Q: What surface of the target does the binder cover?

A: A mostly helical face of cytochrome c from Alphaproteobacteria, where lysines and arginines surround a patch of glycines and nonpolar side chains. All structures and changes in binding here come from computation, not measurement.

Q: The target sequence is: MRKLLITALVAMTATSAFAADTTKDDVVEARRAYFTLLGHDMGTLAAMAKGEVEYSVEKAKAASGNMMTVASYNAAGLYTPGTSNVDLPGKTRALPVIWEDMAGYQAKGKEFYQALVALNDVAGEGRPALGKALGKLGGTCKGCHKEFRAKDF

The starting 89-residue minibinder is: DEEDAQLIAILEVVLRIFRRRLRQARRRGDPSRVRYIERKARKARSLARRALRSKSEEDIEDFRIFAYLMGMDDDIDDDEKKELLKLLE

Predicted structure:
Amino acid sequence: MRKLLITALVAMTATSAFAADTTKDDVVEARRAYFTLLGHDMGTLAAMAKGEVEYSVEKAKAASGNMMTVASYNAAGLYTPGTSNVDLPGKTRALPVIWEDMAGYQAKGKEFYQALVALNDVAGEGRPALGKALGKLGGTCKGCHKEFRAKDF
Amino acid sequence: DEEDAQLIAILEVVLRIFRRRLRQARRRGDPSRVRYIERKARKARSLARRALRSKSEEDIEDFRIFAYLMGMDDDIDDDEKKELLKLLE
């Protein structure tokens, strides 16, 4: 019992020291990973809608369900002040205006989420329903990117 | 007829968007982007031609899906997107 406690304590202290040194970089990396996961499943849905791969009810539902799972993650903690493209050049495309207009940024996230729910509701109903819903979802992505994301790193 | 006129109107907007995007890509000196846009334009014409010839639900929806998915492109501007969606809705 006592030997186990000593080992756990040492591991915890090492982890804490490492995390404190890279907090802003970790936030930016997690933020990018969040959008990478969304993009992956969105690409799967787009390929089926375009007829580039065979449409499958099971695969469409799985990909849209994955996006719902990612979107359920509370990303608010990933927007630590001082993590914009001005603060961390080359590491993020997030514009400072996100922190100047957080309510506007969150409204864009709500539009995305509402479109994603609508896509998830119809993903298994065939290519026409999938394609229409996916186009509308893509529009919410662009609406956010136009205002809140830099064109380049 | 009315359906054909709708498909032709959608194609005219799609091709106008591609011509603008091609001008931008050529001005930037981006040959890989030019080739990509040219492929997309050829695909649009092929899908529209097939839909107009066959009149089948599947071919019409393939073209309409193509047009819907143009809204995912970062290069389409807001006015073009609004015009295209009005025709698709």
């Amino acid at each position: 019992m006592r030997k186990l406690l000593i080992t756990a304590l040492v591991a915890m202290t090492a982890t804490s020291a490492f995390a404190a040194d890279t907090t802003k970089d970790d936030v930016v990396e997690a933020r990018r990973a969040y959008f990478t996961l969304l993009g992956h499943d969105m690409g799967t849905l787009a390929a089926m809608a375009k007829g580039e791969v065979e449409y499958s009810v099971e695969k469409a539902k799985a990909a849209s369900g994955n996006m719902m799972t990612v979107a359920s993650y509370n990303a608010a903690g990933l927007y630590t002040p001082g993590t914009s493209n001005v603060d961390l050049p080359g590491k993020t495309r997030a514009l400072p205006v996100i922190w100047e207009d957080m309510a506007g940024y969150q409204a864009k996230g709500k539009e995305f989420y509402q479109a994603l729910v609508a896509l998830n509701d119809v993903a298994g109903e065939g290519r026409p329903a999938l394609g229409k819903a996916l186009g509308k979802l893509g529009g919410t992505c662009k609406g956010c990117h136009k205002e809140f994301r830099a064109k380049d790193f | 007829d009315e359906e054909d006129a709708q498909l032709i109107a959608i194609l005219e907007v799609v091709l106008r968007i591609f011509r603008r995007r091609l001008r931008q890509a050529r001005r930037r000196g981006d040959p890989s982007r030019v080739r990509y846009i040219e492929r997309k334009a050829r695909k649009a014409r092929s899908l529209a031609r097939r839909a107009l010839r066959s009149k089948s639900e599947e071919d019409i929806e393939d073209f309409r899906i193509f047009a819907y998915l143009m809204g995912m492109d970062d290069d389409i501007d807001d006015d073009e997107k609004k015009e295209l969606l009005k025709l698709l809705e």

What do the binder mutations D77Q and E89Q do?

A: Loop residue Asp77 grazes target Lys142, and terminal Glu89 forms a salt bridge with target Lys136. The candidate is a far poorer predicted binder, with no reliable pose. Losing negative charge against a basic surface may be responsible.

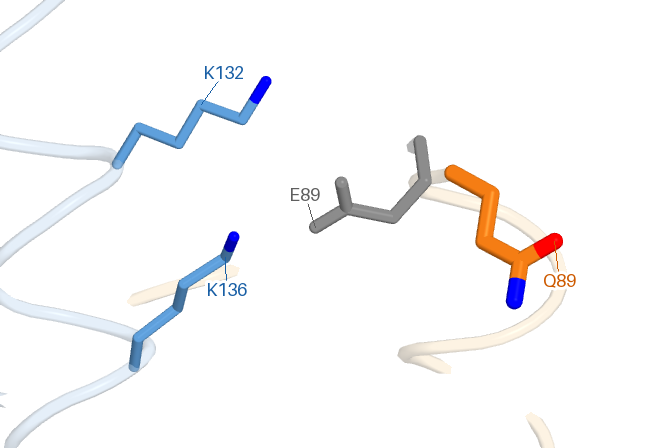
E89Q near target Lys132 and Lys136, with the old side chain gray, the new one orange and target residues blue. Dashes in these pictures mark polar contacts in a single prediction; the description keeps to bonds found in a majority of the models.

Q: What about Y68F with D74E?

A: Tyr68, in the binder's third helix, rests against target Lys132, while loop residue Asp74 pairs with target Arg149. These make a much poorer predicted binder, whose placement is uncertain. Both changes are conservative, so the hydroxyl or the acid's length may matter.

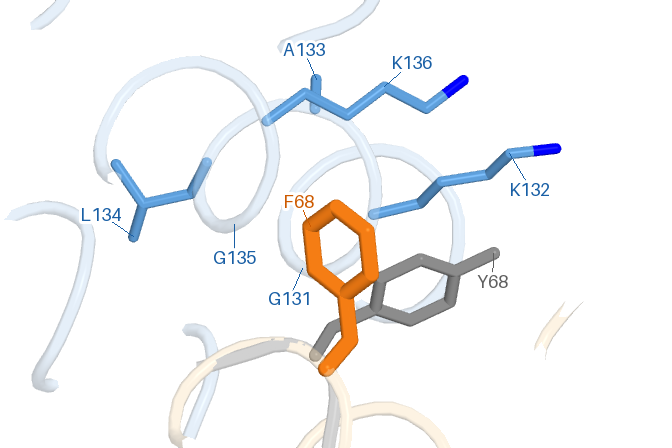
Y68F, overlaid on the earlier pose, near target Gly131 through Lys136.

Q: And D62L with Y68A?

A: Asp62, also in the third helix, forms a salt bridge with target Arg127, and Tyr68 contacts target Lys132. The result is a far poorer predicted binder. No dependable pose emerges, plausibly because a charge pair and an aromatic surface vanish together.

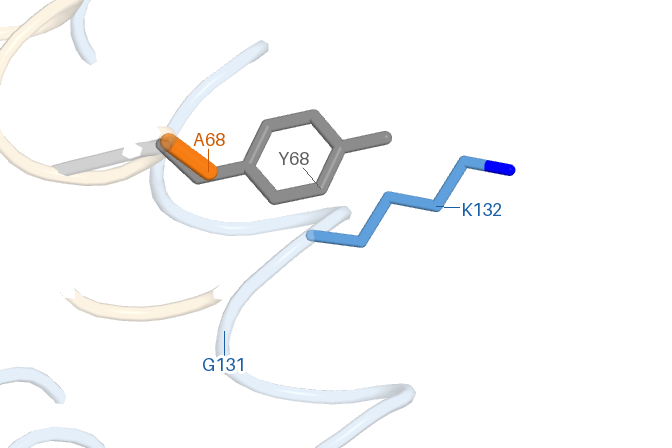
Y68A, overlaid on the earlier pose, near target Gly131 and Lys132.

Q: How do E61Q and I76R fare?

A: Helical Glu61 lies against target Pro128. Loop residue Ile76 leans on target Lys142 and hydrogen-bonds to it through the backbone. This is a much poorer predicted binder, with no settled pose. Arginine may repel that lysine.

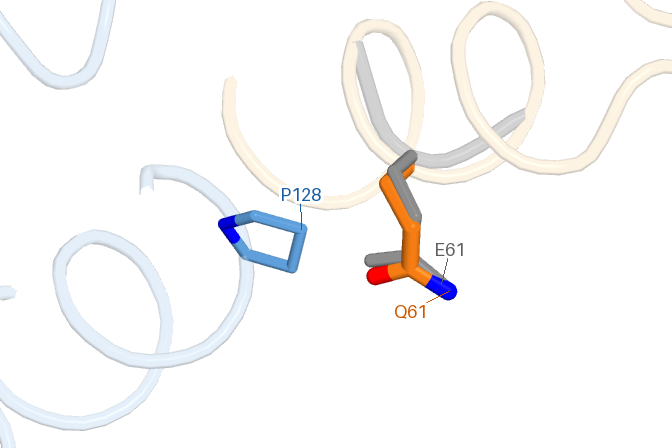
E61Q, overlaid on the earlier pose, beside target Pro128.

Q: Suppose E61Q accompanies Y68V?

A: Glu61 and Tyr68 touch target Pro128 and Lys132, respectively. Replacing both gives a far poorer predicted binder that cannot be reliably placed. Valine has less reach than tyrosine and suits helices poorly, though the lost acid could also matter.

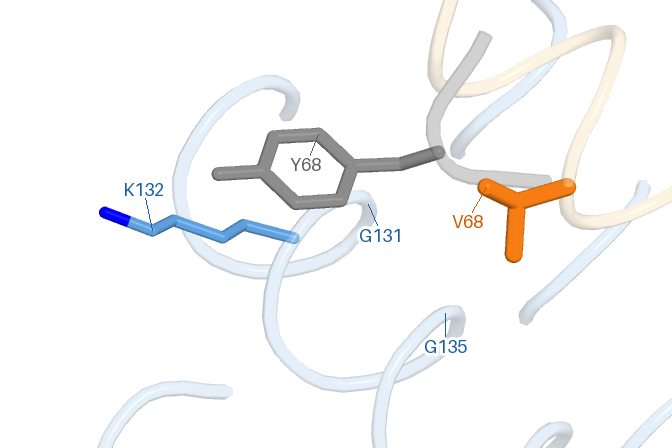
Y68V near target Gly131, Lys132 and Gly135.

Q: What comes of D62W, D74Y and D77Q?

A: These aspartates meet target Arg127, Arg149 and, lightly, Lys142. Without them the candidate is a much poorer predicted binder. Its pose is unresolved, perhaps because bulky neutral rings cannot replace salt bridges.

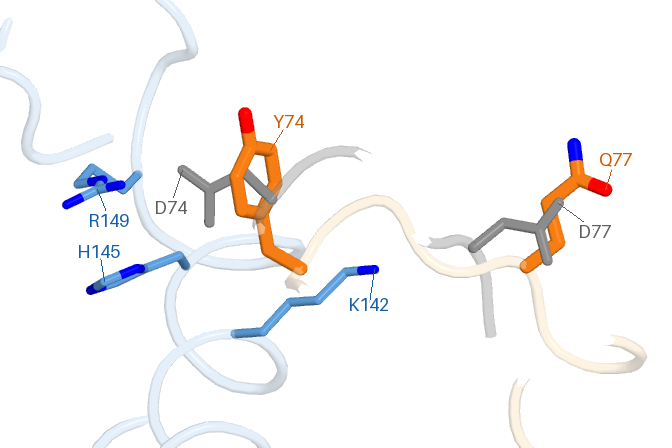
D74Y and D77Q, overlaid on the earlier pose, near target Lys142, His145 and Arg149.

Q: And I65M, D77E and E89A?

A: Ile65, in the third helix, nestles among target Ala49, Arg127, Pro128 and Gly131. Asp77 brushes target Lys142, and Glu89 pairs with target Lys136. A far poorer predicted binder results, lacking a trustworthy pose. Flexible methionine may fit worse, and alanine cannot form a salt bridge.

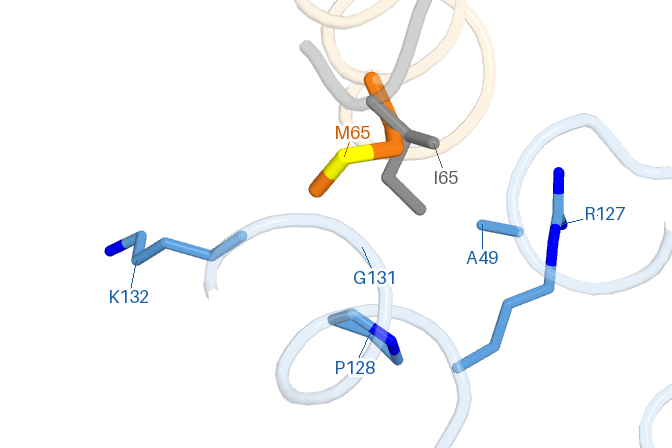
I65M among target Ala49, Arg127, Pro128, Gly131 and Lys132.

Q: What if I65M comes with D74Q?

A: Ile65 occupies that same niche, and Asp74 pairs with target Arg149. This too is a much poorer predicted binder with an uncertain pose. Altered packing or lost charge could explain it.

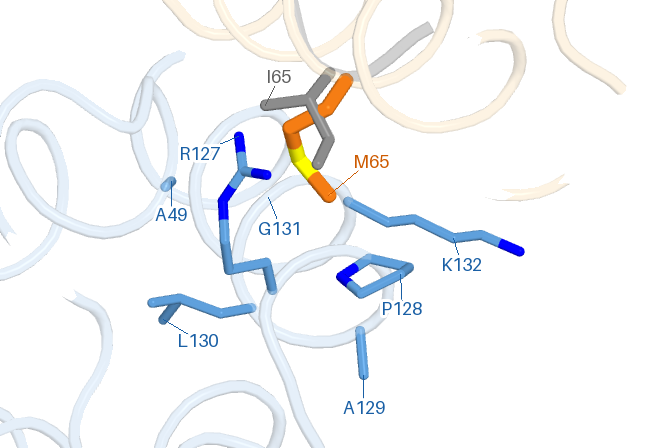
I65M, overlaid on the earlier pose, near target Ala49 and Arg127 through Lys132.

Q: How about I8T, G71Q and D77E?

A: Ile8, in the first helix, has no lasting target contact. Gly71, in the third, skims target Gly138, Gly139 and Lys142, and Asp77 grazes that lysine. The candidate is a better predicted binder and becomes the current lead. Gln71 lies against target Gly135 and hydrogen-bonds to its backbone, while Thr8 and Glu77 add no contacts. Glycine leaves backbone accessible, so the glutamine's bond is a plausible reason, though its effect is not isolated.

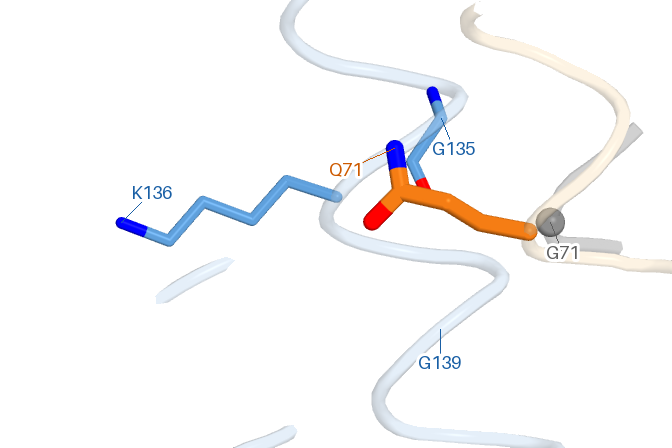
G71Q near target Gly135, Lys136 and Gly139.

Q: From there, what do Q71R, D74A and E77L do?

A: Gln71 bonds to target Gly135, while Asp74 and Glu77 now only skim target Lys142. Against the current lead, this is a far poorer predicted binder, with no credible pose. Adding a positive charge while removing acids probably suits this basic face badly.

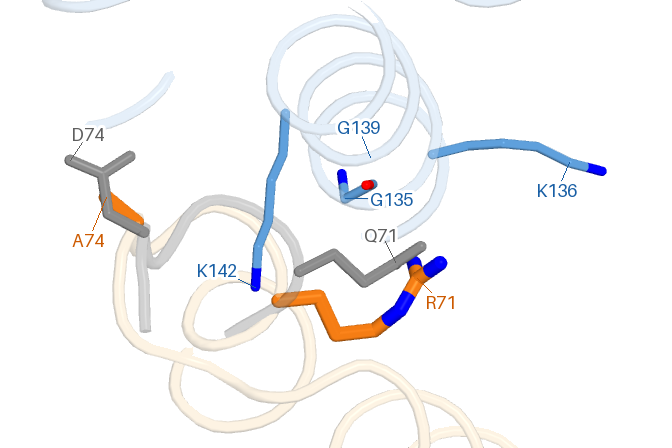
Q71R and D74A near target Gly135, Lys136, Gly139 and Lys142.

Q: And I65V with Y68P?

A: Ile65 contacts target Ala49, Arg127 and Gly131, and Tyr68 meets target Lys132. The pair yields a much poorer predicted binder without a clear pose. Valine offers less surface, and proline probably disrupts the helix.

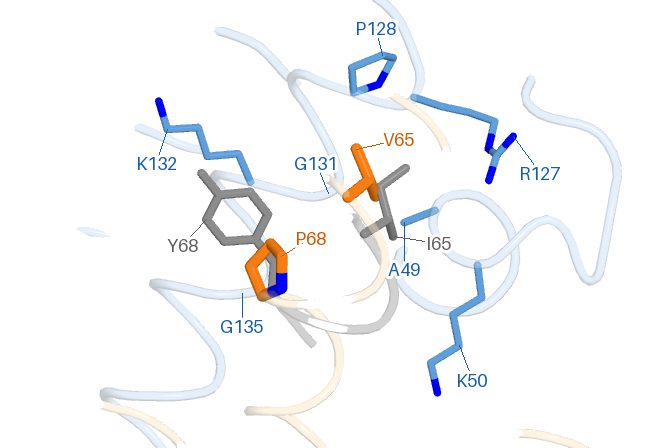
I65V and Y68P near target Ala49, Lys50, Arg127, Pro128, Gly131, Lys132 and Gly135.

Q: What happens with L69D and D78Y?

A: Leu69, in the third helix, sits against target Lys50 and Leu134. Asp78, in the fourth, pairs with target Lys146. The candidate is a far poorer predicted binder, and its position is unreliable. It likely puts charge into a nonpolar contact while giving up a salt bridge.

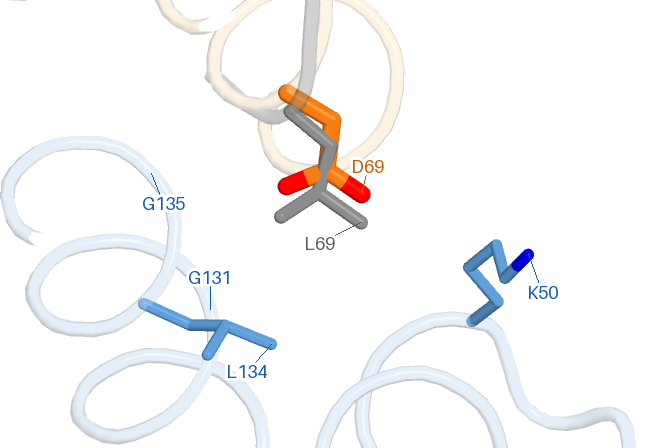
L69D, overlaid on the earlier pose, near target Lys50, Gly131, Leu134 and Gly135.

Q: What about R19E, K55G and I76P?

A: Arg19, in the first helix, and loop residue Lys55 make no steady contact. Ile76 touches target Lys142 and bonds to it through the backbone. This is about as good a predicted binder, so the current lead stays. Pro76 merely brushes target Lys146, and binder Asp78 loses its bridge to that lysine. However, binder Asp74 gains one with target Lys142, and binder Arg28 no longer lies near like-charged target Lys151. These shifts may cancel.

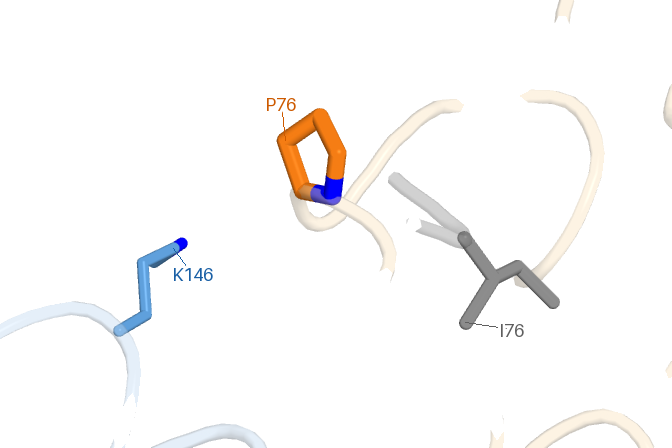
I76P near target Lys146, with the old binder overlaid on the new pose.

Q: And K81Q with E89D?

A: Lys81, in the fourth helix, grazes target Gly139, and Glu89 has no persistent contact in the current lead. Together the mutations make a better predicted binder, which takes over as the current lead. Gln81 hydrogen-bonds to target Lys142, Asp89 pairs with target Lys136, and binder Met72 shifts from target Gly138 to Leu134. The new bonds and reduced positive charge could all contribute.

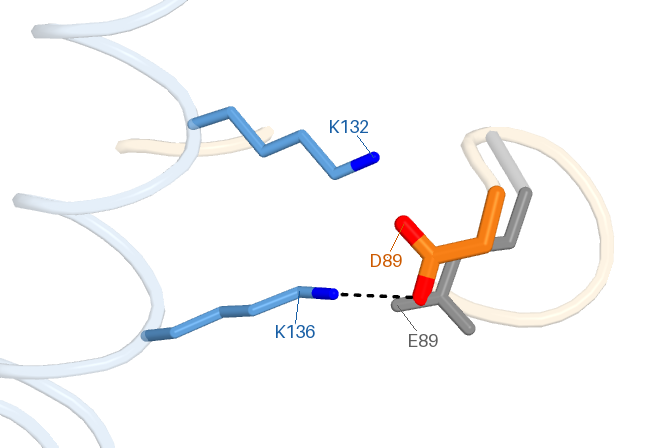
E89D near target Lys132 and Lys136.

Q: How do Y68R, D73E and D89Y fare?

A: Tyr68 rests on target Lys132, loop residue Asp73 skims target Lys142, and Asp89 pairs with target Lys136. A much poorer predicted binder emerges. Arg68 still touches target Lys132 but brings like charges together, and Glu73 remains marginal. Tyr89 lies against target Lys132 and Lys136 and bonds to their backbone. Repulsion and the lost salt bridge apparently outweigh the added contacts.

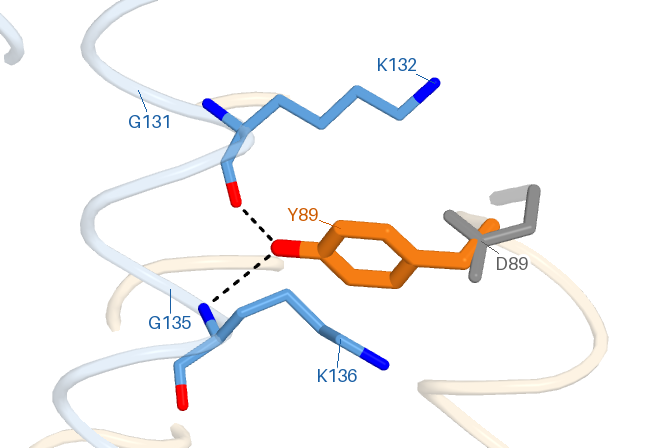
D89Y near target Gly131, Lys132, Gly135 and Lys136.

Q: What do R21L and I76L do?

A: Arg21, in the first helix, makes no lasting contact. Ile76 leans on target Lys142, now without the backbone bond. This candidate is a better predicted binder and becomes the current lead. Leu76 keeps the contact and regains the bond, while Leu21 stays off the interface and binder Met72 leaves target Leu134. Leucine may seat the loop better, though removing arginine's charge could also help.

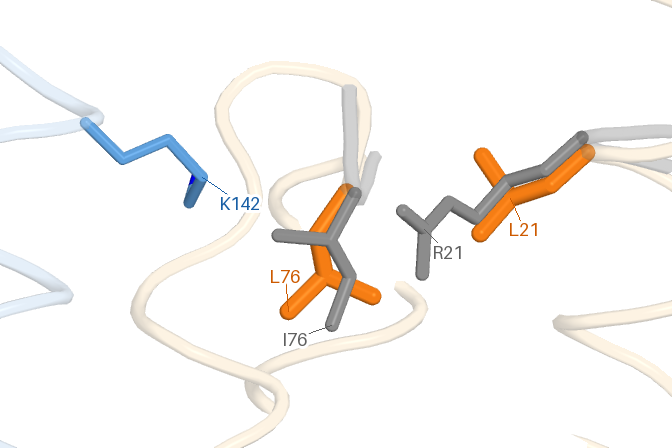
I76L and R21L, with target Lys142.

Q: And Q71Y with L76E?

A: Gln71 bonds to target Gly135, and Leu76 lies along target Lys142. Their replacement gives a far poorer predicted binder. Tyr71 contacts target Lys142 instead of Gly135, and Glu76 keeps only the backbone bond. Binder Asp74 also loses target His145. These losses probably outweigh extra packing by binder Tyr68 and Met72.

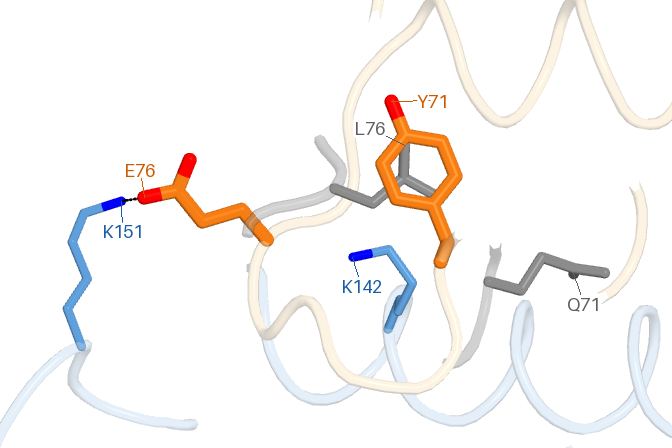
Q71Y and L76E near target Lys142 and Lys151, with the old binder overlaid on the new pose.

Q: Which design comes out best overall?

A: The one carrying I8T, R21L, G71Q, I76L, D77E, K81Q and E89D. It is a far better predicted binder than the start, with a confidently modelled interface.

Its sequence is: DEEDAQLTAILEVVLRIFRRLLRQARRRGDPSRVRYIERKARKARSLARRALRSKSEEDIEDFRIFAYLMQMDDDLEDDEQKELLKLLD

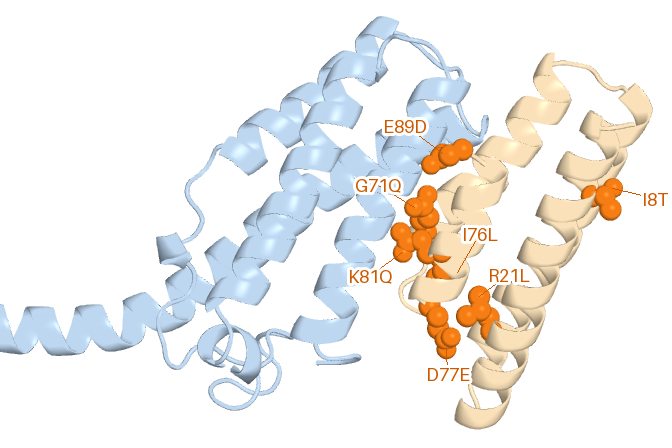
The final complex, with the target pale blue, the binder pale orange and side chains differing from the start as orange spheres.

Q: What does this target want from a binder?

A: Mutations always come in groups here, so single-position preferences are inferences. The predictions favor a helix with nonpolar Ile65 against target Ala49, Arg127, Pro128 and Gly131, Leu69 against target Lys50 and Leu134, and Tyr68 against target Lys132. They favor Gln71 bonding to target Gly135, with Leu76 and Gln81 engaging target Lys142.

Around these, they favor acids: binder Asp62 for target Arg127, Asp74 for Arg149, Asp75 for Lys151, Asp78 for Lys142, and Asp89 for Lys132 and Lys136. They disfavor positive charge at binder positions 68, 71 and 76, replacing the helix's packing residues, and trading salt bridges for aromatic bulk. Extra acid is not favored everywhere, since candidates placing it at the nonpolar positions 69 or 76 are far poorer predicted binders.